Q: Which surface of the target does this minibinder cover?

A: The target is the nascent polypeptide-associated complex protein from the TACK group. Two binder helices cover its largely nonpolar N-terminal helix, with nearby strands and loops. All structures and binding outcomes here are computed, not measured.

Q: The target sequence is: MRKLSPRQLRRMQARMLGNLGLDLKELGTAEEVVIKLQDKELVLKNPSVVEMRIEGESIYQIIGGELEEREAEHRMEEAYEPSQEDIALVAAQAGVGEEEAKNALIEAEGDLAKAILLLKSKKV

The 93-residue starting binder is: SAHARAYKSLRIAFILQANDIVSAGIARVERLGLGDEKHVGKLHRFLMRIVMKAKSLIEAFKNKKITEEEFKKAAQAFLDHARRGVKNFPNIN

Computed backbone of the complex, before any changes:
């Protein structure tokens, strides 16, 4: 009796699971899979990836690989904070106090021309 | 609806567990060196019964022939039976 190859066994599996509406697609070995969470990243090196589709939904099964956990990249959620130079410039050009200039710069996200325009269009 | 949301999530969880059992059976054949047609045929027949029974249970739940609680109980007993069969392969019968 001949032995079935690993490929033949996987085809048998795929046919059996097709009866449940499951469509399996082997994506193969990925170089890495990165899962970015709020406070950390999970990095798997050289895992095998299977895509499973069930009634239009995709589910990814990630198998093996070397797991590495690292700190999340700090995405600077900067509240823009204007420099004193920009505040003084906008205040002078718009003829307003520095507090008003600062607030306009924050609203304009650092665009000096836009901040000046905002101040000139606001009368009260 | 509540039923549609329960059906969607519980069906997926159940199918994923069934897939894990089928995969474990294939891996066991490979690990034990039992990839010949006789042993693979025996495993295939067992796993096909498992898959067809899982399909029937899913359809009964979808069509409200059984309740959510009935589905959960039957699904757990079914998965336990299937896992034992794979664990005991090739001595299943």
């Amino acid at each position: 009796m001949r032995k079935l190859s690993p490929r033949q066994l996987r085809r048998m599996q795929a046919r059996m699971l097709g009866n449940l509406g499951l469509d399996l697609k082997e994506l193969g070995t990925a170089e890495e899979v990165v899962i970015k969470l709020q406070d950390k990243e999970l990095v798997l090196k050289n895992p095998s990836v299977v895509e499973m589709r069930i009634e239009g939904e995709s589910i990814y099964q990630i198998i093996g690989g070397e797991l590495e956990e690292r700190e999340a990249e700090h995405r600077m959620e900067e509240a823009y904070e204007p420099s004193q130079e920009d505040i003084a410039l906008v205040a002078a050009q718009a003829g307003v106090g520095e507090e008003e200039a600062k607030n306009a710069l924050i609203e304009a996200e650092g665009d000096l021309a836009k901040a000046i325009l905002l101040l000139k269009s606001k009368k009260v | 609806s509540a039923h549609a949301r329960a059906y969607k999530s519980l069906r997926i969880a159940f199918i994923l567990q069934a897939n894990d059992i089928v995969s474990a059976g294939i891996a066991r054949v490979e690990r034990l060196g039992l990839g010949d047609e006789k042993h693979v045929g025996k495993l295939h027949r067992f796993l096909m019964r498992i898959v067809m029974k899982a399909k029937s249970l899913i359809e009964a739940f979808k069509n409200k022939k059984i309740t959510e609680e009935e589905f959960k109980k039957a699904a757990q007993a079914f998965l336990d039976h299937a896992r034992r069969g794979v664990k005991n392969f090739p001595n299943i019968n």

Each trial is compared with the parent sequence, the best binder so far. What does Val51Ile do?

A: Predicted binding is unchanged. In the binder's second helix, either side chain rests against target Met16 and Leu20, so the extra carbon seems merely tolerated.

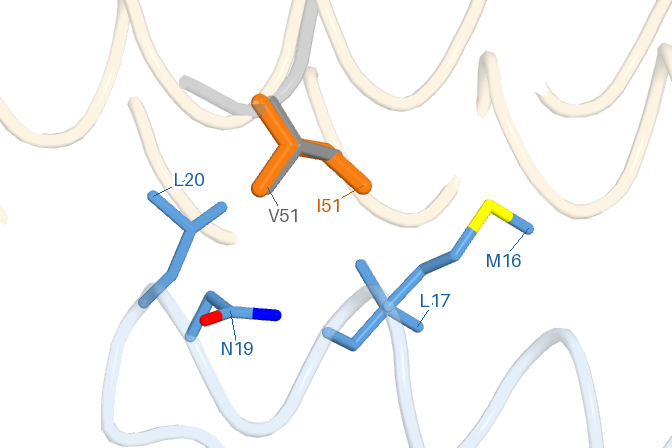
Val51Ile is shown with the old side chain gray, the new one orange, and target Met16, Leu17, Asn19 and Leu20 blue. Only one of the repeated predictions is pictured each time, with dashes for its possible hydrogen bonds; the text follows the consensus of the predictions, so the two can differ.

Q: What about Arg11Glu + Glu30Pro?

A: The pair is predicted to impair binding. In the first helix, position 11 trades a salt bridge with target Glu55 for like charges in close quarters, while proline largely loses contact with target Leu9. Either could be responsible.

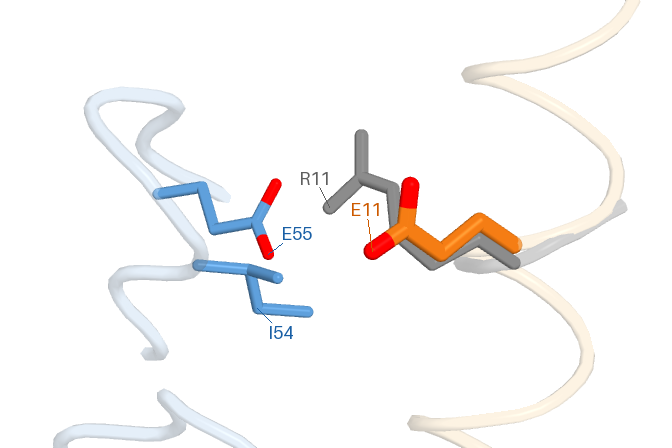
Arg11Glu is shown with target Ile54 and Glu55.

Q: And Ile15Val + Val51Ile?

A: This variant outperforms in silico and becomes the parent sequence. Binder Val15, in the first helix, keeps target Leu22 and Ile54 and adds Leu20. Since Val51Ile alone is neutral, valine's fit in this nonpolar patch probably matters, perhaps together with binder Ile51.

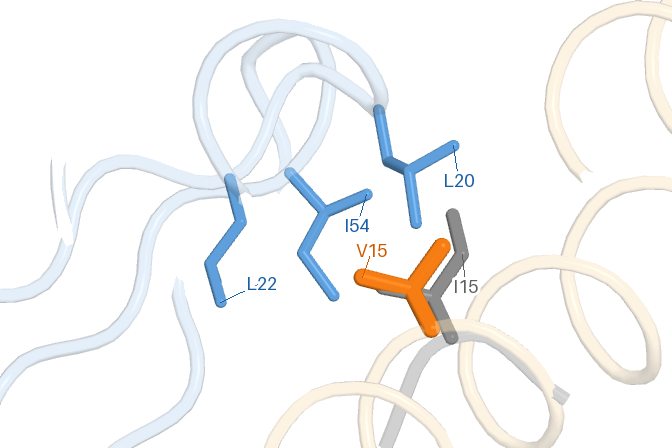
Ile15Val appears beside target Leu20, Leu22 and Ile54.

Q: What does Ser23Leu do?

A: Predicted binding is improved, and the substitution is carried forward. This first-helix position gives up a hydrogen bond to target Gln13 and packs against it instead. Covering the glutamine may be worth more than a bond that water can also supply.

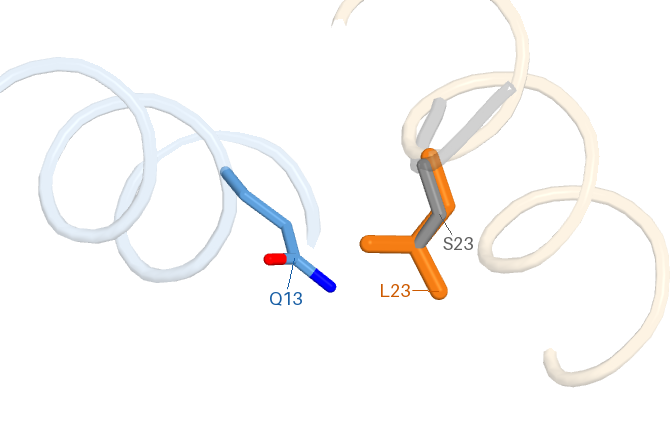
Ser23Leu is shown with target Gln13.

Q: How does Ile26Val fare?

A: It is predicted to weaken binding greatly. Isoleucine reaches from the first helix to target Leu9 and Met12, but valine reaches only Leu9. Removing one carbon probably leaves a gap in the hydrophobic interface.

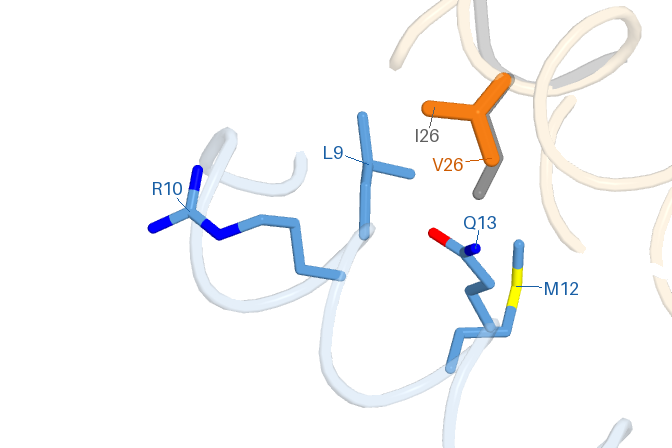
Ile26Val appears with target Leu9, Arg10, Met12 and Gln13.

Q: And Val15Ile + Ile26Phe?

A: Together they are computed to be highly unfavorable. Binder Ile15 loses target Leu20 and Ile54, while phenylalanine adds target Gln13 and Met16. The ring may be too bulky despite its wider reach, but its effect cannot be separated from the reversal at binder position 15.

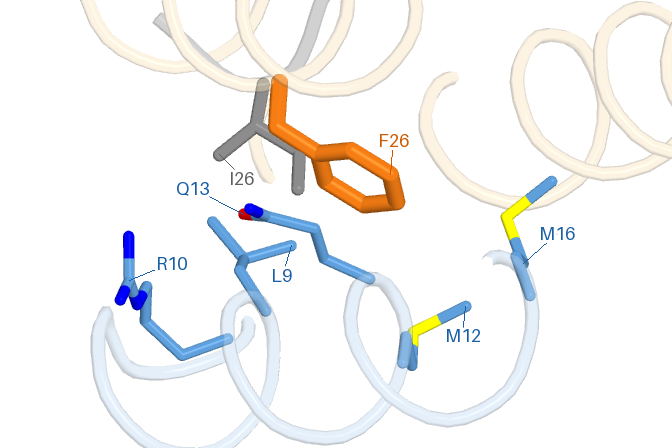
Ile26Phe is drawn with target Leu9, Met12, Gln13 and Met16.

Q: What happens with Arg11Tyr + Val22Tyr?

A: Predicted binding is sharply reduced. Binder Tyr11 keeps a hydrogen bond to the backbone of target Leu20 but cannot form the salt bridge with target Glu55. Further along that helix, binder position 22 loses target Leu17. Lost charge and added bulk are both plausible causes.

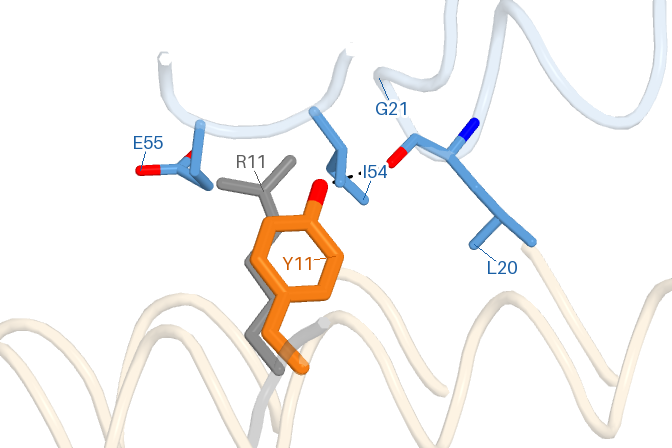
Arg11Tyr is shown with target Leu20, Ile54 and Glu55.

Q: What about Glu30Pro alone?

A: It underperforms in silico by a wide margin. Glutamate lies against target Leu9, which proline only grazes. Proline also lacks a backbone amide hydrogen and may distort the binder's first helix.

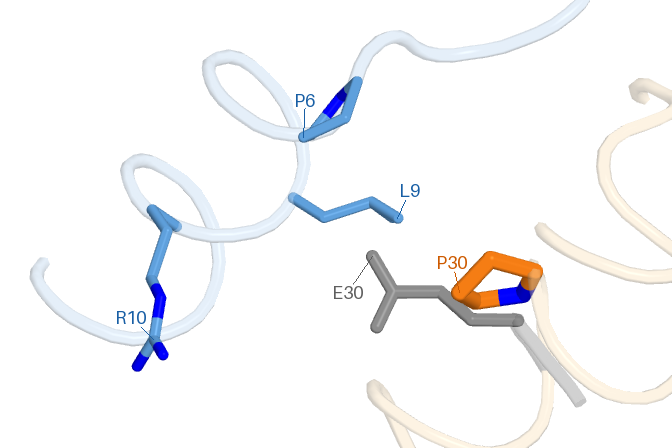
Glu30Pro appears near target Pro6, Leu9 and Arg10.

Q: And Leu47Ile?

A: This is computed to be unfavorable. Both isomers contact target Met16 from the second helix, though binder Ala54 loses target Leu20. Branching nearer the backbone may shift the packing, but the contacts offer no clear explanation.

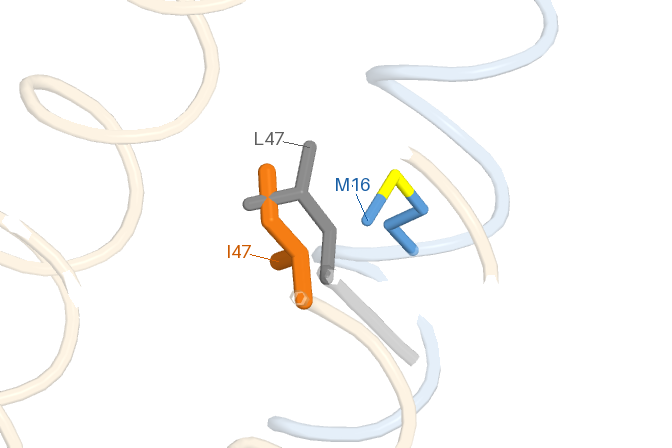
Leu47Ile is drawn beside target Met16.

Q: What does Glu37Asp do?

A: Predicted binding stays about the same, so the parent sequence stands. At the start of the second helix, aspartate exchanges contact with target Leu4 for packing and a backbone-to-backbone hydrogen bond with target Arg2, apparently an even trade.

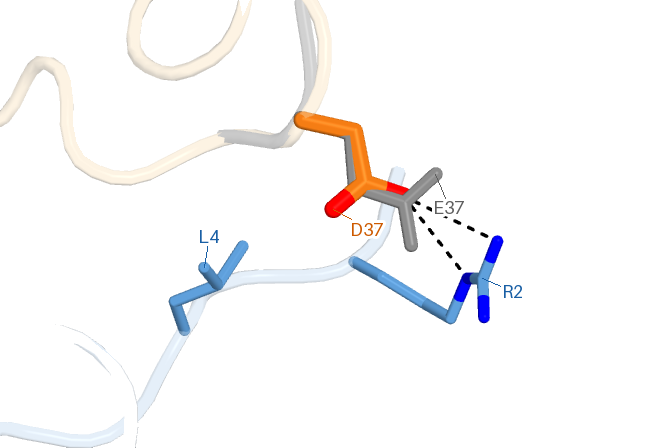
Glu37Asp is shown with target Arg2 and Leu4.

Q: How about Lys8Ile + Met48Lys?

A: They are predicted to impair binding severely, and no reliable bound arrangement emerges. In the parent sequence, binder Lys8 forms a salt bridge with target Glu57, and binder Met48 covers target Met16. Removing the charge pair or placing a charge against methionine could each be costly.

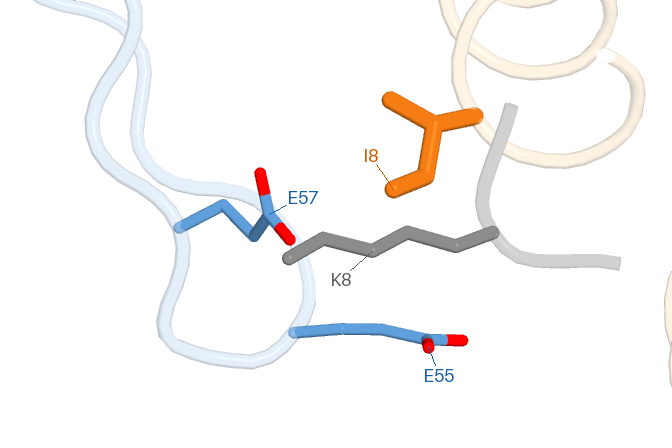
Lys8Ile appears with target Glu55 and Glu57.

Q: And Arg11Lys + Gly35Asn?

A: This pair is predicted to strengthen binding and joins the parent sequence. Lysine retains the salt bridge with target Glu55 but loses the hydrogen bond to target Leu20. In the binder's loop, Asn35 keeps the backbone pairing with target Leu4, adds a hydrogen bond to that backbone and touches target Lys3. That may secure the loop, though neither substitution is tested alone.

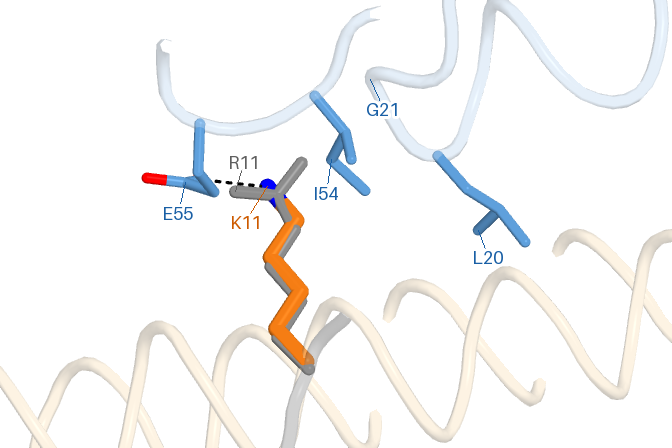
Arg11Lys is drawn with target Leu20, Ile54 and Glu55.

Q: What does Asn19Tyr do?

A: It leaves predicted binding essentially unchanged and is not kept. From the first helix, tyrosine reaches target Leu24 and Met52 and hydrogen-bonds to target Gln61 instead of Gln13. Binder Val22 and Leu23 lose contacts, which may cancel the gain.

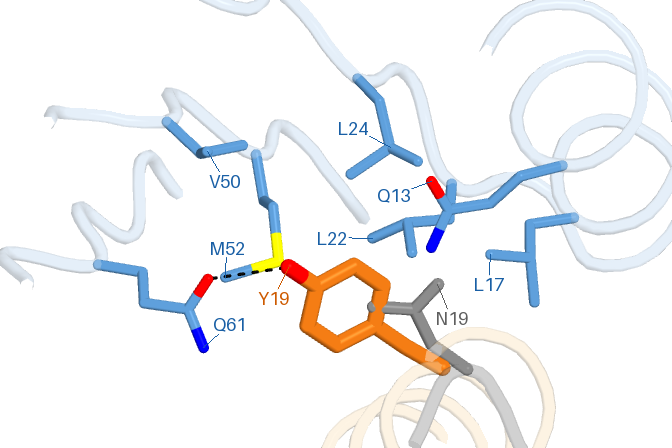
Asn19Tyr appears among target Gln13, Leu17, Leu22, Leu24, Met52 and Gln61.

Q: What about Ile26Tyr + Leu47Arg?

A: The variant greatly underperforms in silico and cannot be placed on the target with confidence. Binder Ile26 ordinarily meets target Leu9, Met12 and Gln13, and binder Leu47 meets target Met16. Larger polar or charged groups probably suit this oily surface poorly.

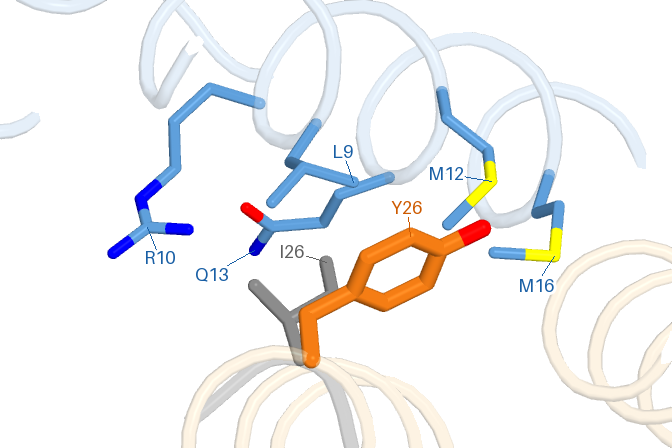
Ile26Tyr is laid onto the parent sequence's pose beside target Leu9, Met12, Gln13 and Met16.

Q: And Ala18Leu?

A: It is computed to be neutral, and alanine stays. Either residue at this first-helix position only skims target Leu17 and Leu20, so the larger one seems to bury little more.

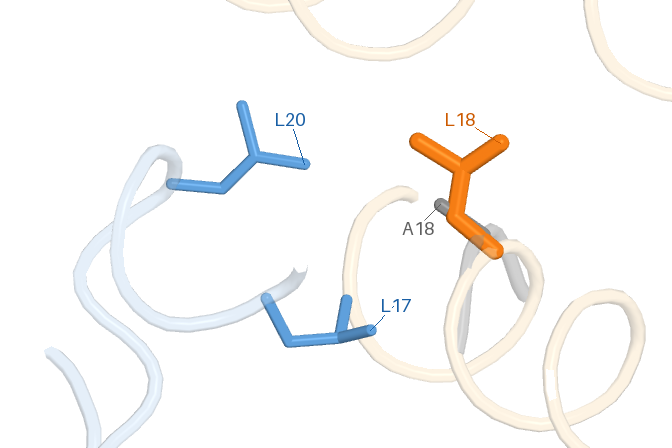
Ala18Leu is shown with target Leu17 and Leu20.

Q: How does Tyr7Lys + Ile51Tyr fare?

A: Predicted binding is reduced. Binder position 7 goes from brushing target Glu55 to having no consistent partner. Binder Tyr51 keeps target Met16 and Leu20 but loses target Asn19, and binder Ala54 loses target Leu20. Crowding by the ring is plausible, though either substitution could contribute.

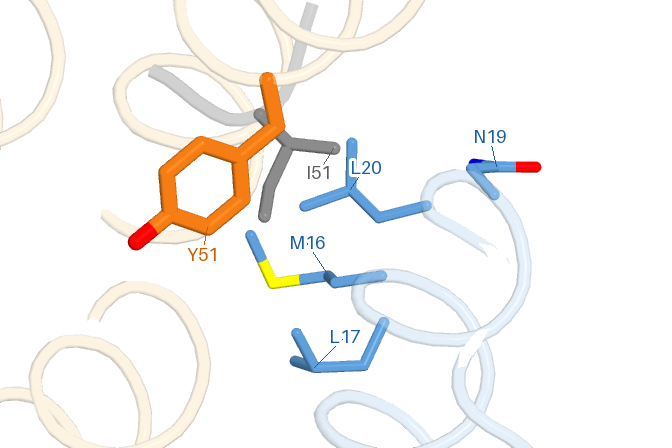
Ile51Tyr appears with target Met16, Leu17, Asn19 and Leu20.

Q: Which design is best overall?

A: The one carrying Arg11Lys + Ile15Val + Ser23Leu + Gly35Asn + Val51Ile, which far outperforms the start in silico and has a confidently predicted interface.

Its sequence is: SAHARAYKSLKIAFVLQANDIVLAGIARVERLGLNDEKHVGKLHRFLMRIIMKAKSLIEAFKNKKITEEEFKKAAQAFLDHARRGVKNFPNIN

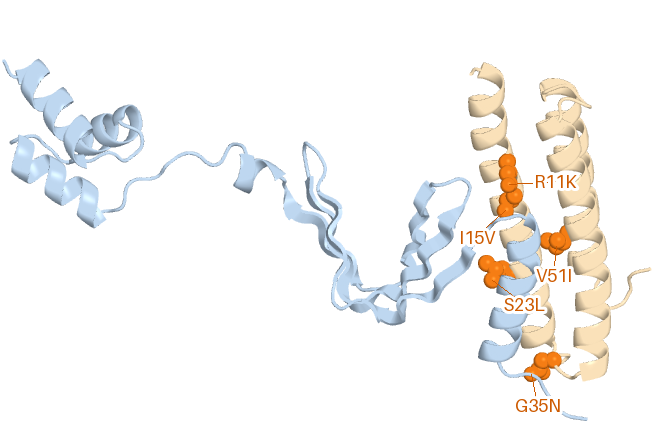
The final complex shows the target pale blue, the binder pale orange and side chains differing from the start as orange spheres.

Q: What does this target want from a binder?

A: The predictions favor closely fitted aliphatic side chains: binder Ile26 against target Leu9 and Met12, binder Leu23 against target Gln13, binder Leu47 against target Met16, and probably binder Val15 among target Leu20, Leu22 and Ile54. Binder position 51 accepts valine or isoleucine. At the edges, the favored design pairs positive charges at binder positions 8 and 11 with target Glu57 and Glu55, and hydrogen-bonds binder Asn35 to the backbone of target Leu4.

In the binder, the predictions disfavor proline at 30, valine at 26 and isoleucine at 47. Less certainly, since these come in pairs, they also argue against aromatic rings at 22, 26 or 51, charges at 47 or 48, and losing the positive charge at 8 or 11.